Student: The target is an actinomycete protein containing a mycothiol-dependent maleylpyruvate isomerase metal-binding domain. Where does our 68-residue minibinder sit on it?

Target sequence: MRTEEIWTYVEAERVSLAELLAGLTAEQWRTPSLCPGWSVQDVAAHVISSPQARVLPVVAGMVRARGDFNRFVFDEARRAGATYSPGEILAQYDRYAGSRRRPVGTVPMDPLLDVLIHGQDIAVPLGIRRLMPPEAARAAADRIWVKSFPFKARRRFAGVRLVATDVDWSAGSGAELRGPIAALLQLLSGRTHVTPQLTGSGVSHLTDR

Starting binder: MEKADFLEILKDNPEKFGEFVYYLKHGTEEEIEEYLEDLEKEGNPDVARVFRKMFEAWMAYVFGQPLQ

Predicted structure:
Amino acid sequence: MRTEEIWTYVEAERVSLAELLAGLTAEQWRTPSLCPGWSVQDVAAHVISSPQARVLPVVAGMVRARGDFNRFVFDEARRAGATYSPGEILAQYDRYAGSRRRPVGTVPMDPLLDVLIHGQDIAVPLGIRRLMPPEAARAAADRIWVKSFPFKARRRFAGVRLVATDVDWSAGSGAELRGPIAALLQLLSGRTHVTPQLTGSGVSHLTDR
Amino acid sequence: MEKADFLEILKDNPEKFGEFVYYLKHGTEEEIEEYLEDLEKEGNPDVARVFRKMFEAWMAYVFGQPLQ
Repeated sequence: MRTEEIWTYVEAERVSLAELLAGLTAEQWRTPSLCPGWSVQDVAAHVISSPQARVLPVVAGMVRARGDFNRFVFDEARRAGATYSPGEILAQYDRYAGSRRRPVGTVPMDPLLDVLIHGQDIAVPLGIRRLMPPEAARAAADRIWVKSFPFKARRRFAGVRLVATDVDWSAGSGAELRGPIAALLQLLSGRTHVTPQLTGSGVSHLTDR
Repeated sequence: MEKADFLEILKDNPEKFGEFVYYLKHGTEEEIEEYLEDLEKEGNPDVARVFRKMFEAWMAYVFGQPLQ
């Protein structure tokens, strides 16, 4: 996927997510997301932090945490959600939806991968159907497959061949695991709520992973 | 990781920490991995281990994913 097309998808995903968020009640903002221990509000704040992320403050935070990295990562998402009201978060979406700034050490596909996955982390617990554009999901699946950390997809799906049913995409080798590309992307990112959408002998491998 | 190990490694290796932060700010993922591998080969496995954990934490922060 070309860089210009990637950023067009990123902006469209941020805008549509902001529209979803703008319709939520205060109770819905506090709903647990698919990210354990993070609310819808925490995840929403995280998504729009992508064009605002700065390395030195984060490194300083790791130093202040004295190397307790698990706690640092967890607390940073919760701190962002606690710092800003829903209205303040929505104002950040208005300001940064079209931004092409990205966290250092990333490629343009990484912000797209981030907003596609976290858009579901918000929508699914709320019972809201949010569609992933299939071509964006396919491109993000290619990216997540080759990236080692944080997802480690090739390691986690060793012995499994993932096959999309709606687009021309496959990865890995072994027992077949078939489904829509959006479900496969979410599975690759560690989200297992999609398992009922999947078929093939590879489904039995998911219970041990 | 014990807090003393982490802070001691940073305090004892300020030039390497500065280089690591430079690569974190300006490098590709591949360049950062090469730097960490070079640290190991140069006899700095404890420094490389700490910096690799920091890089993993940065990526986990970027993607909103818990560390393993």

Tutor: It covers a largely hydrophobic stretch of the target from Val55 to Phe74 and reaches the loops around Pro103 and Phe149. All structures and binding effects here are predictions, not measurements.

Student: What does W58L+F63L do?

Tutor: Binder Trp58 touches target residues including Val58 and Val104, while binder Phe63 has Asp110, Pro150 and Phe151 among its partners. The pair is predicted to be harmless, without a gain, so the start remains the working design. The leucines touch less, but a backbone hydrogen bond to target His118 survives. Neither ring seems essential.

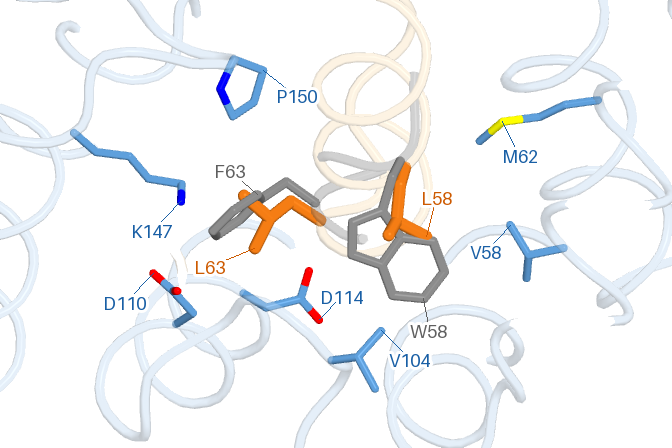
W58L and F63L near target Val58 and Pro150, with old side chains gray, new ones orange and target residues blue. Only one of the repeated predictions is pictured each time, with dashes for its possible hydrogen bonds; the text counts only contacts that most of the models share.

Student: And V50Q+L67I+Q68N?

Tutor: Binder Leu67 meets target Phe69, Asn70, Val73 and Phe149; the other two make little contact. Predicted binding is about unchanged, and the variant is set aside. Binder Ile67 keeps all but Val73, suggesting a similar hydrophobic side chain suffices.

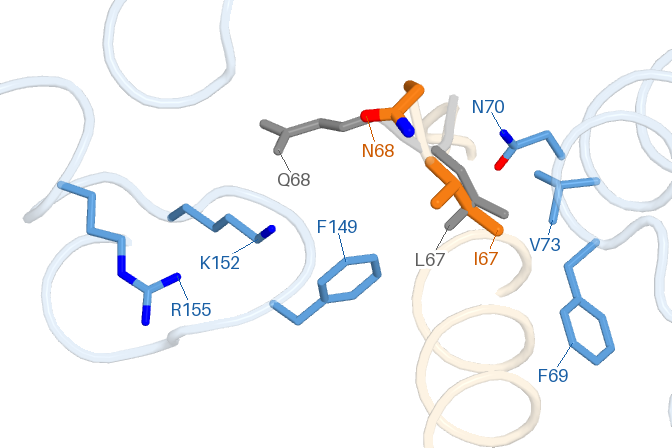
L67I and Q68N near target Phe69, Asn70 and Phe149.

Student: What about A57V+M59R+L67Q?

Tutor: Besides Leu67, this replaces binder Ala57, against target Met62 and Phe69, and binder Met59, against Phe149. It is a poorer predicted binder. Binder Gln67 loses the hydrophobic contacts, and Arg59, despite new hydrogen bonds, puts positive charge near target Arg143. Either could be responsible.

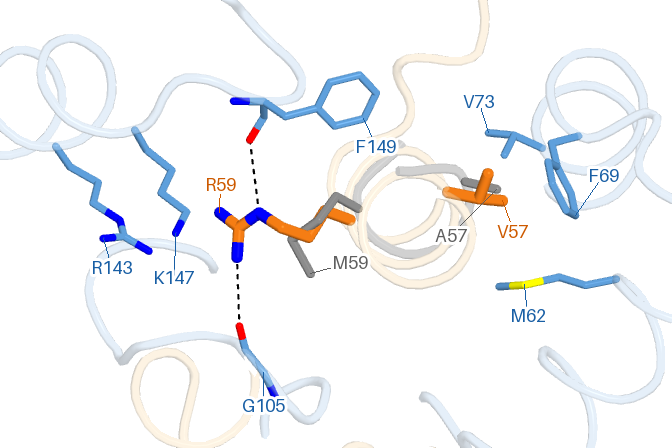
A57V and M59R near target Phe69, Arg143 and Phe149.

Student: How does K53L+E56D fare?

Tutor: Binder Lys53 rests on target Phe69, and binder Glu56 on Phe149. The substitutions are predicted to be harmless but are not kept. Both contacts persist, so these positions appear to allow some variety.

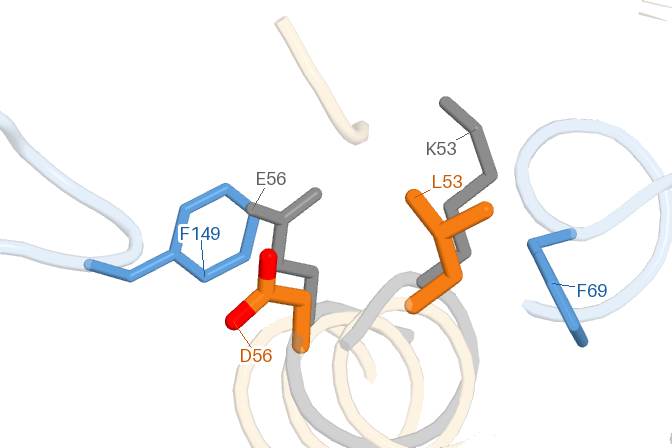
K53L and E56D beside target Phe69 and Phe149.

Student: And L7Y+A57S+M59D?

Tutor: Binder Leu7 touches target Arg66, while Ala57 and Met59 cover target Met62, Phe69 and Phe149. This is predicted to be very harmful. No reliable bound arrangement emerges, so contacts cannot explain it, though polar groups may suit those hydrophobic partners badly.

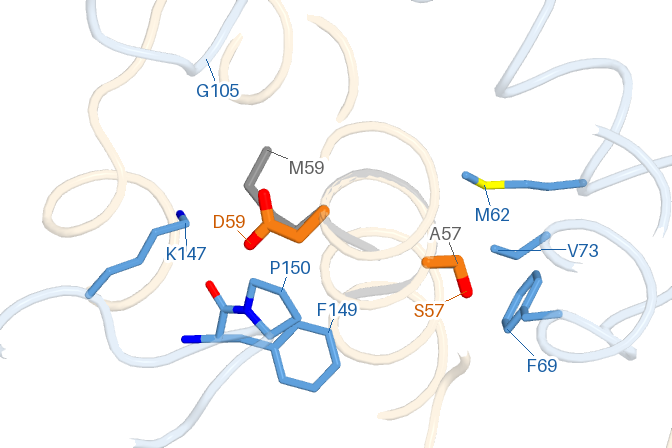
A57S and M59D with target Met62, Phe69 and Phe149.

Student: What happens with K25Q+Q65E+P66L?

Tutor: Binder Lys25 lies against target Val55 and Leu56, binder Gln65 hydrogen-bonds to Arg191, and binder Pro66 grazes Trp38. The variant is a better predicted binder and becomes the working design. Its Gln25 keeps the same partners, Glu65 forms a salt bridge with target Arg191, and Leu66 reaches target Val73 and Phe74. Charge pairing and added hydrophobic burial may both contribute.

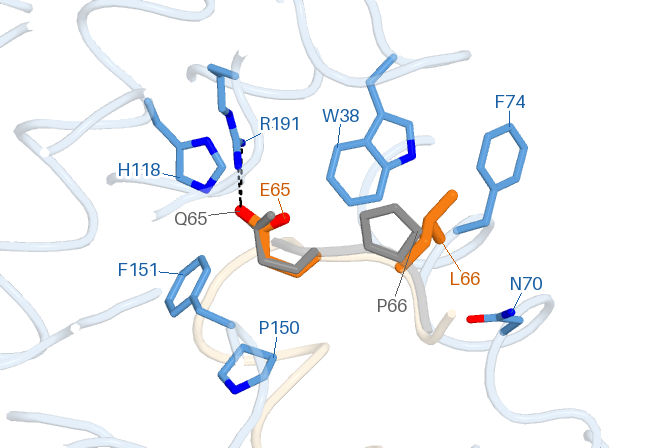
Q65E and P66L near target Trp38, Phe74 and Arg191.

Student: What does L10V+V62E do to that design?

Tutor: Binder Leu10 brushes target Val63. Binder Val62 sits against Pro103, its backbone hydrogen-bonded to target His46. The result is a far poorer predicted binder, with no dependable placement. Burying a charge at position 62 could be costly, but that substitution is not isolated.

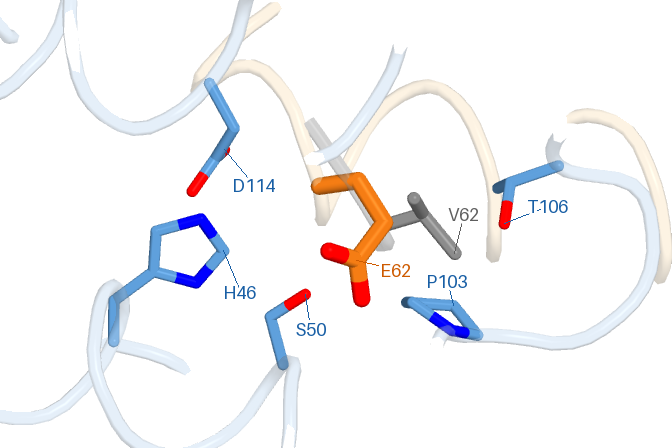
V62E with target His46, Pro103 and Asp114.

Student: And Y61R+G64N+L66F?

Tutor: Binder Tyr61 contacts target Val58 and Glu76, Gly64 hydrogen-bonds through its backbone to target His46, and Leu66 covers target Val73 and Phe74. Together the substitutions are predicted to be very harmful. The complex is too uncertain to interpret, although losing tyrosine's ring or glycine's backbone freedom might matter.

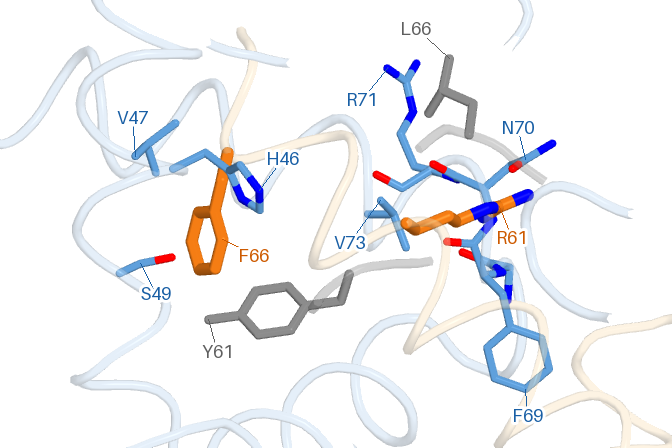
Y61R and L66F, laid onto the earlier design's pose, with target His46, Phe69 and Val73.

Student: What about F6L+L7Y+K53P?

Tutor: Binder Phe6 nestles among target Met62, Val63, Arg66, Gly67 and Phe69; binder Leu7 touches Arg66, and binder Lys53 touches Phe69. This is predicted to be harmful. Binder Tyr7 gains a hydrogen bond to Arg66, but Leu6 retains only target Val63. That loss is a plausible cause, as is proline disturbing the binder's fourth helix.

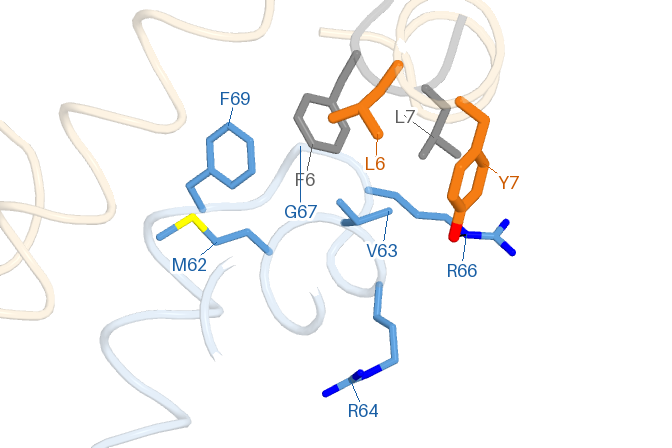
F6L and L7Y near target Val63, Arg66 and Phe69.

Student: How about V21F+A57F+Y61M?

Tutor: Binder Val21 skims target Leu56 and Val59. Binder Ala57 faces Met62 and Phe69, and binder Tyr61 faces Val58 and Glu76. The variant is a poorer predicted binder. Its Phe21 gains contacts, but Phe57 and Met61 shift toward target Val73, and binder Gln25 loses its partners. The added bulk may disturb the fit.

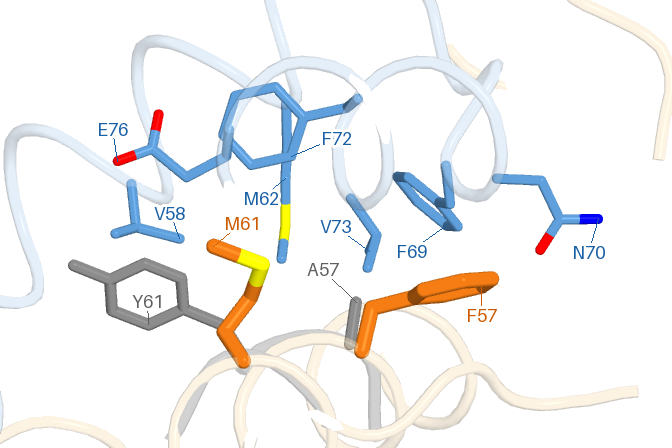
A57F and Y61M near target Phe69, Val73 and Glu76.

Student: And K3P+K53L+M59L?

Tutor: In the working design, Lys3 touches target Arg66 and forms a salt bridge with target Asp68. Binder Lys53 and Met59 meet Phe69 and Phe149, respectively. The combination is predicted to be helpful and is carried forward. Binder Pro3 keeps only Arg66, and both leucines keep their aromatic partners. Leucine may fit those rings better, but the contacts show no clear cause.

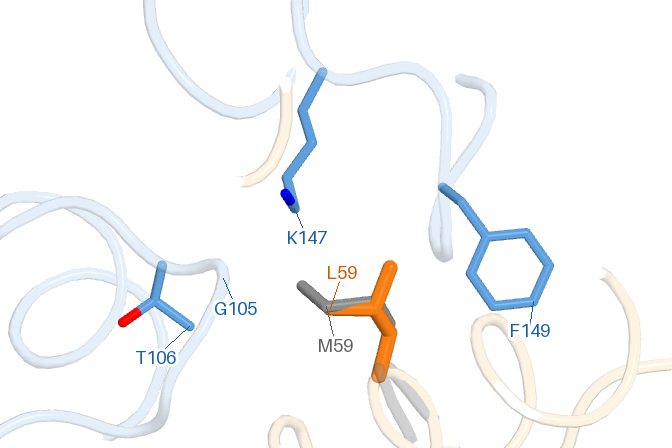
M59L near target Lys147 and Phe149.

Student: What comes of L24F+Q25W?

Tutor: Both binder residues touch target Val55, and Gln25 also meets target Leu56. This is a much poorer predicted binder. Those contacts remain and binder Phe24 adds Val59, while binder Glu29 leaves Gly105. That hardly explains so large a drop; perhaps the rings crowd the binder's second helix.

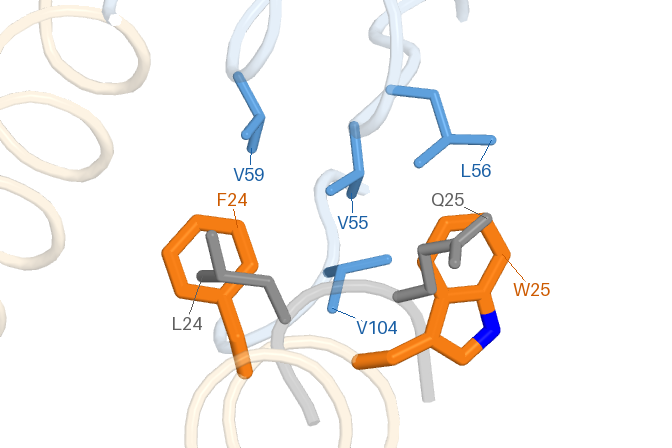
L24F and Q25W beside target Val55, Leu56 and Val59.

Student: And L7D+E8R?

Tutor: Binder Leu7 leans on target Arg66, while binder Glu8 has no lasting target contact. The pair is predicted to be helpful and joins the working design. Binder Asp7 adds a salt bridge with Arg66, and binder Leu10 settles against Val63. The charge pair is a likely reason, though binder Arg8, still without a target partner, could act indirectly.

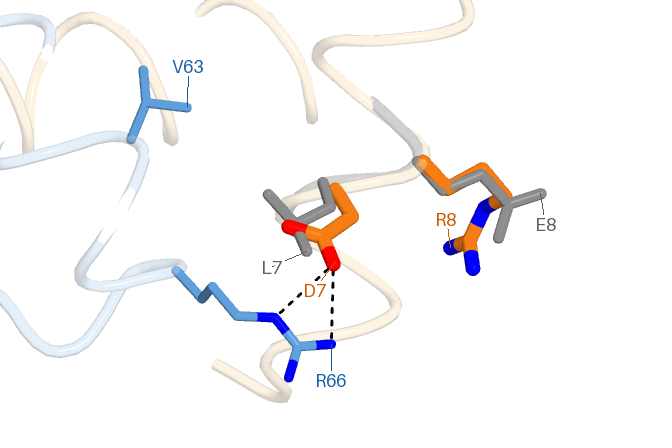
L7D and E8R with target Val63 and Arg66.

Student: What does P3Y+F6L+G64N do?

Tutor: Binder Pro3 touches target Arg66, Phe6 meets target Val63, Arg66, Gly67 and Phe69, and Gly64 bonds to target His46. The variant is predicted to be very harmful. Binder Tyr3 adds Gly67, but Leu6 loses target Val63 and Gly67. Binder Asn64 touches Trp38 and His46 without the backbone hydrogen bond. Either loss could matter.

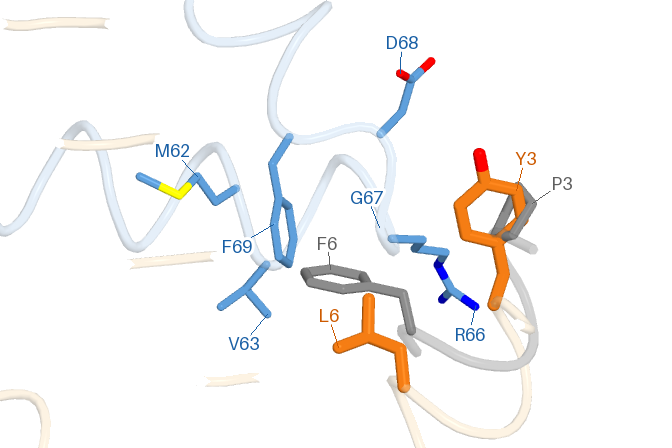
P3Y and F6L near target Val63, Arg66, Gly67 and Phe69.

Student: And F6W+F63H+L67Y?

Tutor: Binder Phe6 has those same partners. Binder Phe63 meets Asp110, Lys147, Pro150 and Phe151, and binder Leu67 meets Phe69, Asn70 and Phe149. This is a far poorer predicted binder. Its His63 gains hydrogen bonds to target Asp114 and Lys147, but Trp6 loses target Val63 and Arg66, and Tyr67 keeps only target Asn70. The new polar bonds seemingly cannot repay the lost packing.

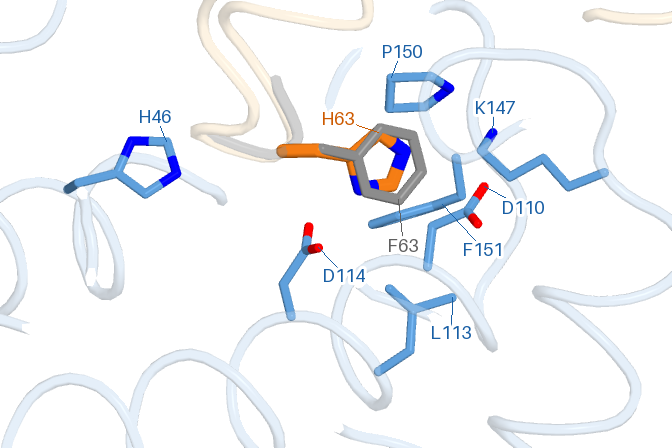
F63H near target Asp114, Lys147 and Phe151.

Student: Which design comes out best overall?

Tutor: The one carrying K3P+L7D+E8R+K25Q+K53L+M59L+Q65E+P66L, a far better predicted binder than the start.

Its sequence: MEPADFDRILKDNPEKFGEFVYYLQHGTEEEIEEYLEDLEKEGNPDVARVFRLMFEAWLAYVFGELLQ

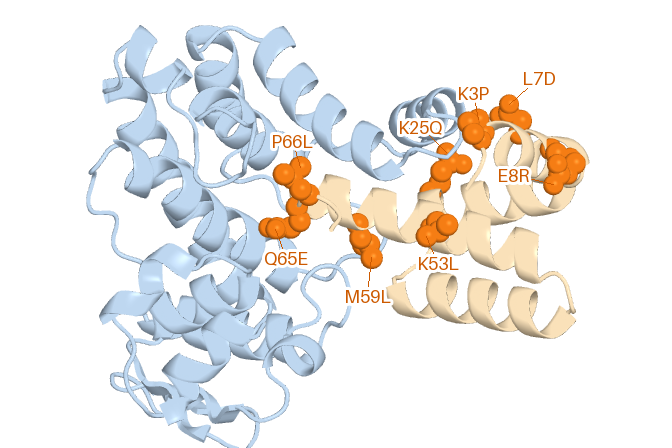
The final complex, with the target pale blue, the binder pale orange and side chains that differ from the start as orange spheres.

Student: So what does this target want from a binder?

Tutor: Substitutions always come in groups here, so preferences at single positions are inferences. The predictions favor a hydrophobic fourth helix and tail, which carry much of the interface. That means leucines at binder positions 53 and 59 against target Phe69 and Phe149, Leu66 by target Trp38 and Phe74, and leucine or isoleucine at 67. Binder Trp58 and Phe63 make broad contacts, though leucine is tolerated at both.

They also favor keeping binder Phe6, the small Ala57, Tyr61, Val62 and Gly64, and placing acids opposite the target's positive charges: Asp7 by target Arg66, Glu65 by target Arg191, and the unchanged Glu29 by target Arg143 and Lys147.

On the binder, they disfavor variants with charge at 59 or 62, large rings at 24 and 25 or at 57, or a smaller or larger replacement for Phe6. Extra contacts alone do not ensure better predicted binding, especially when existing packing is lost.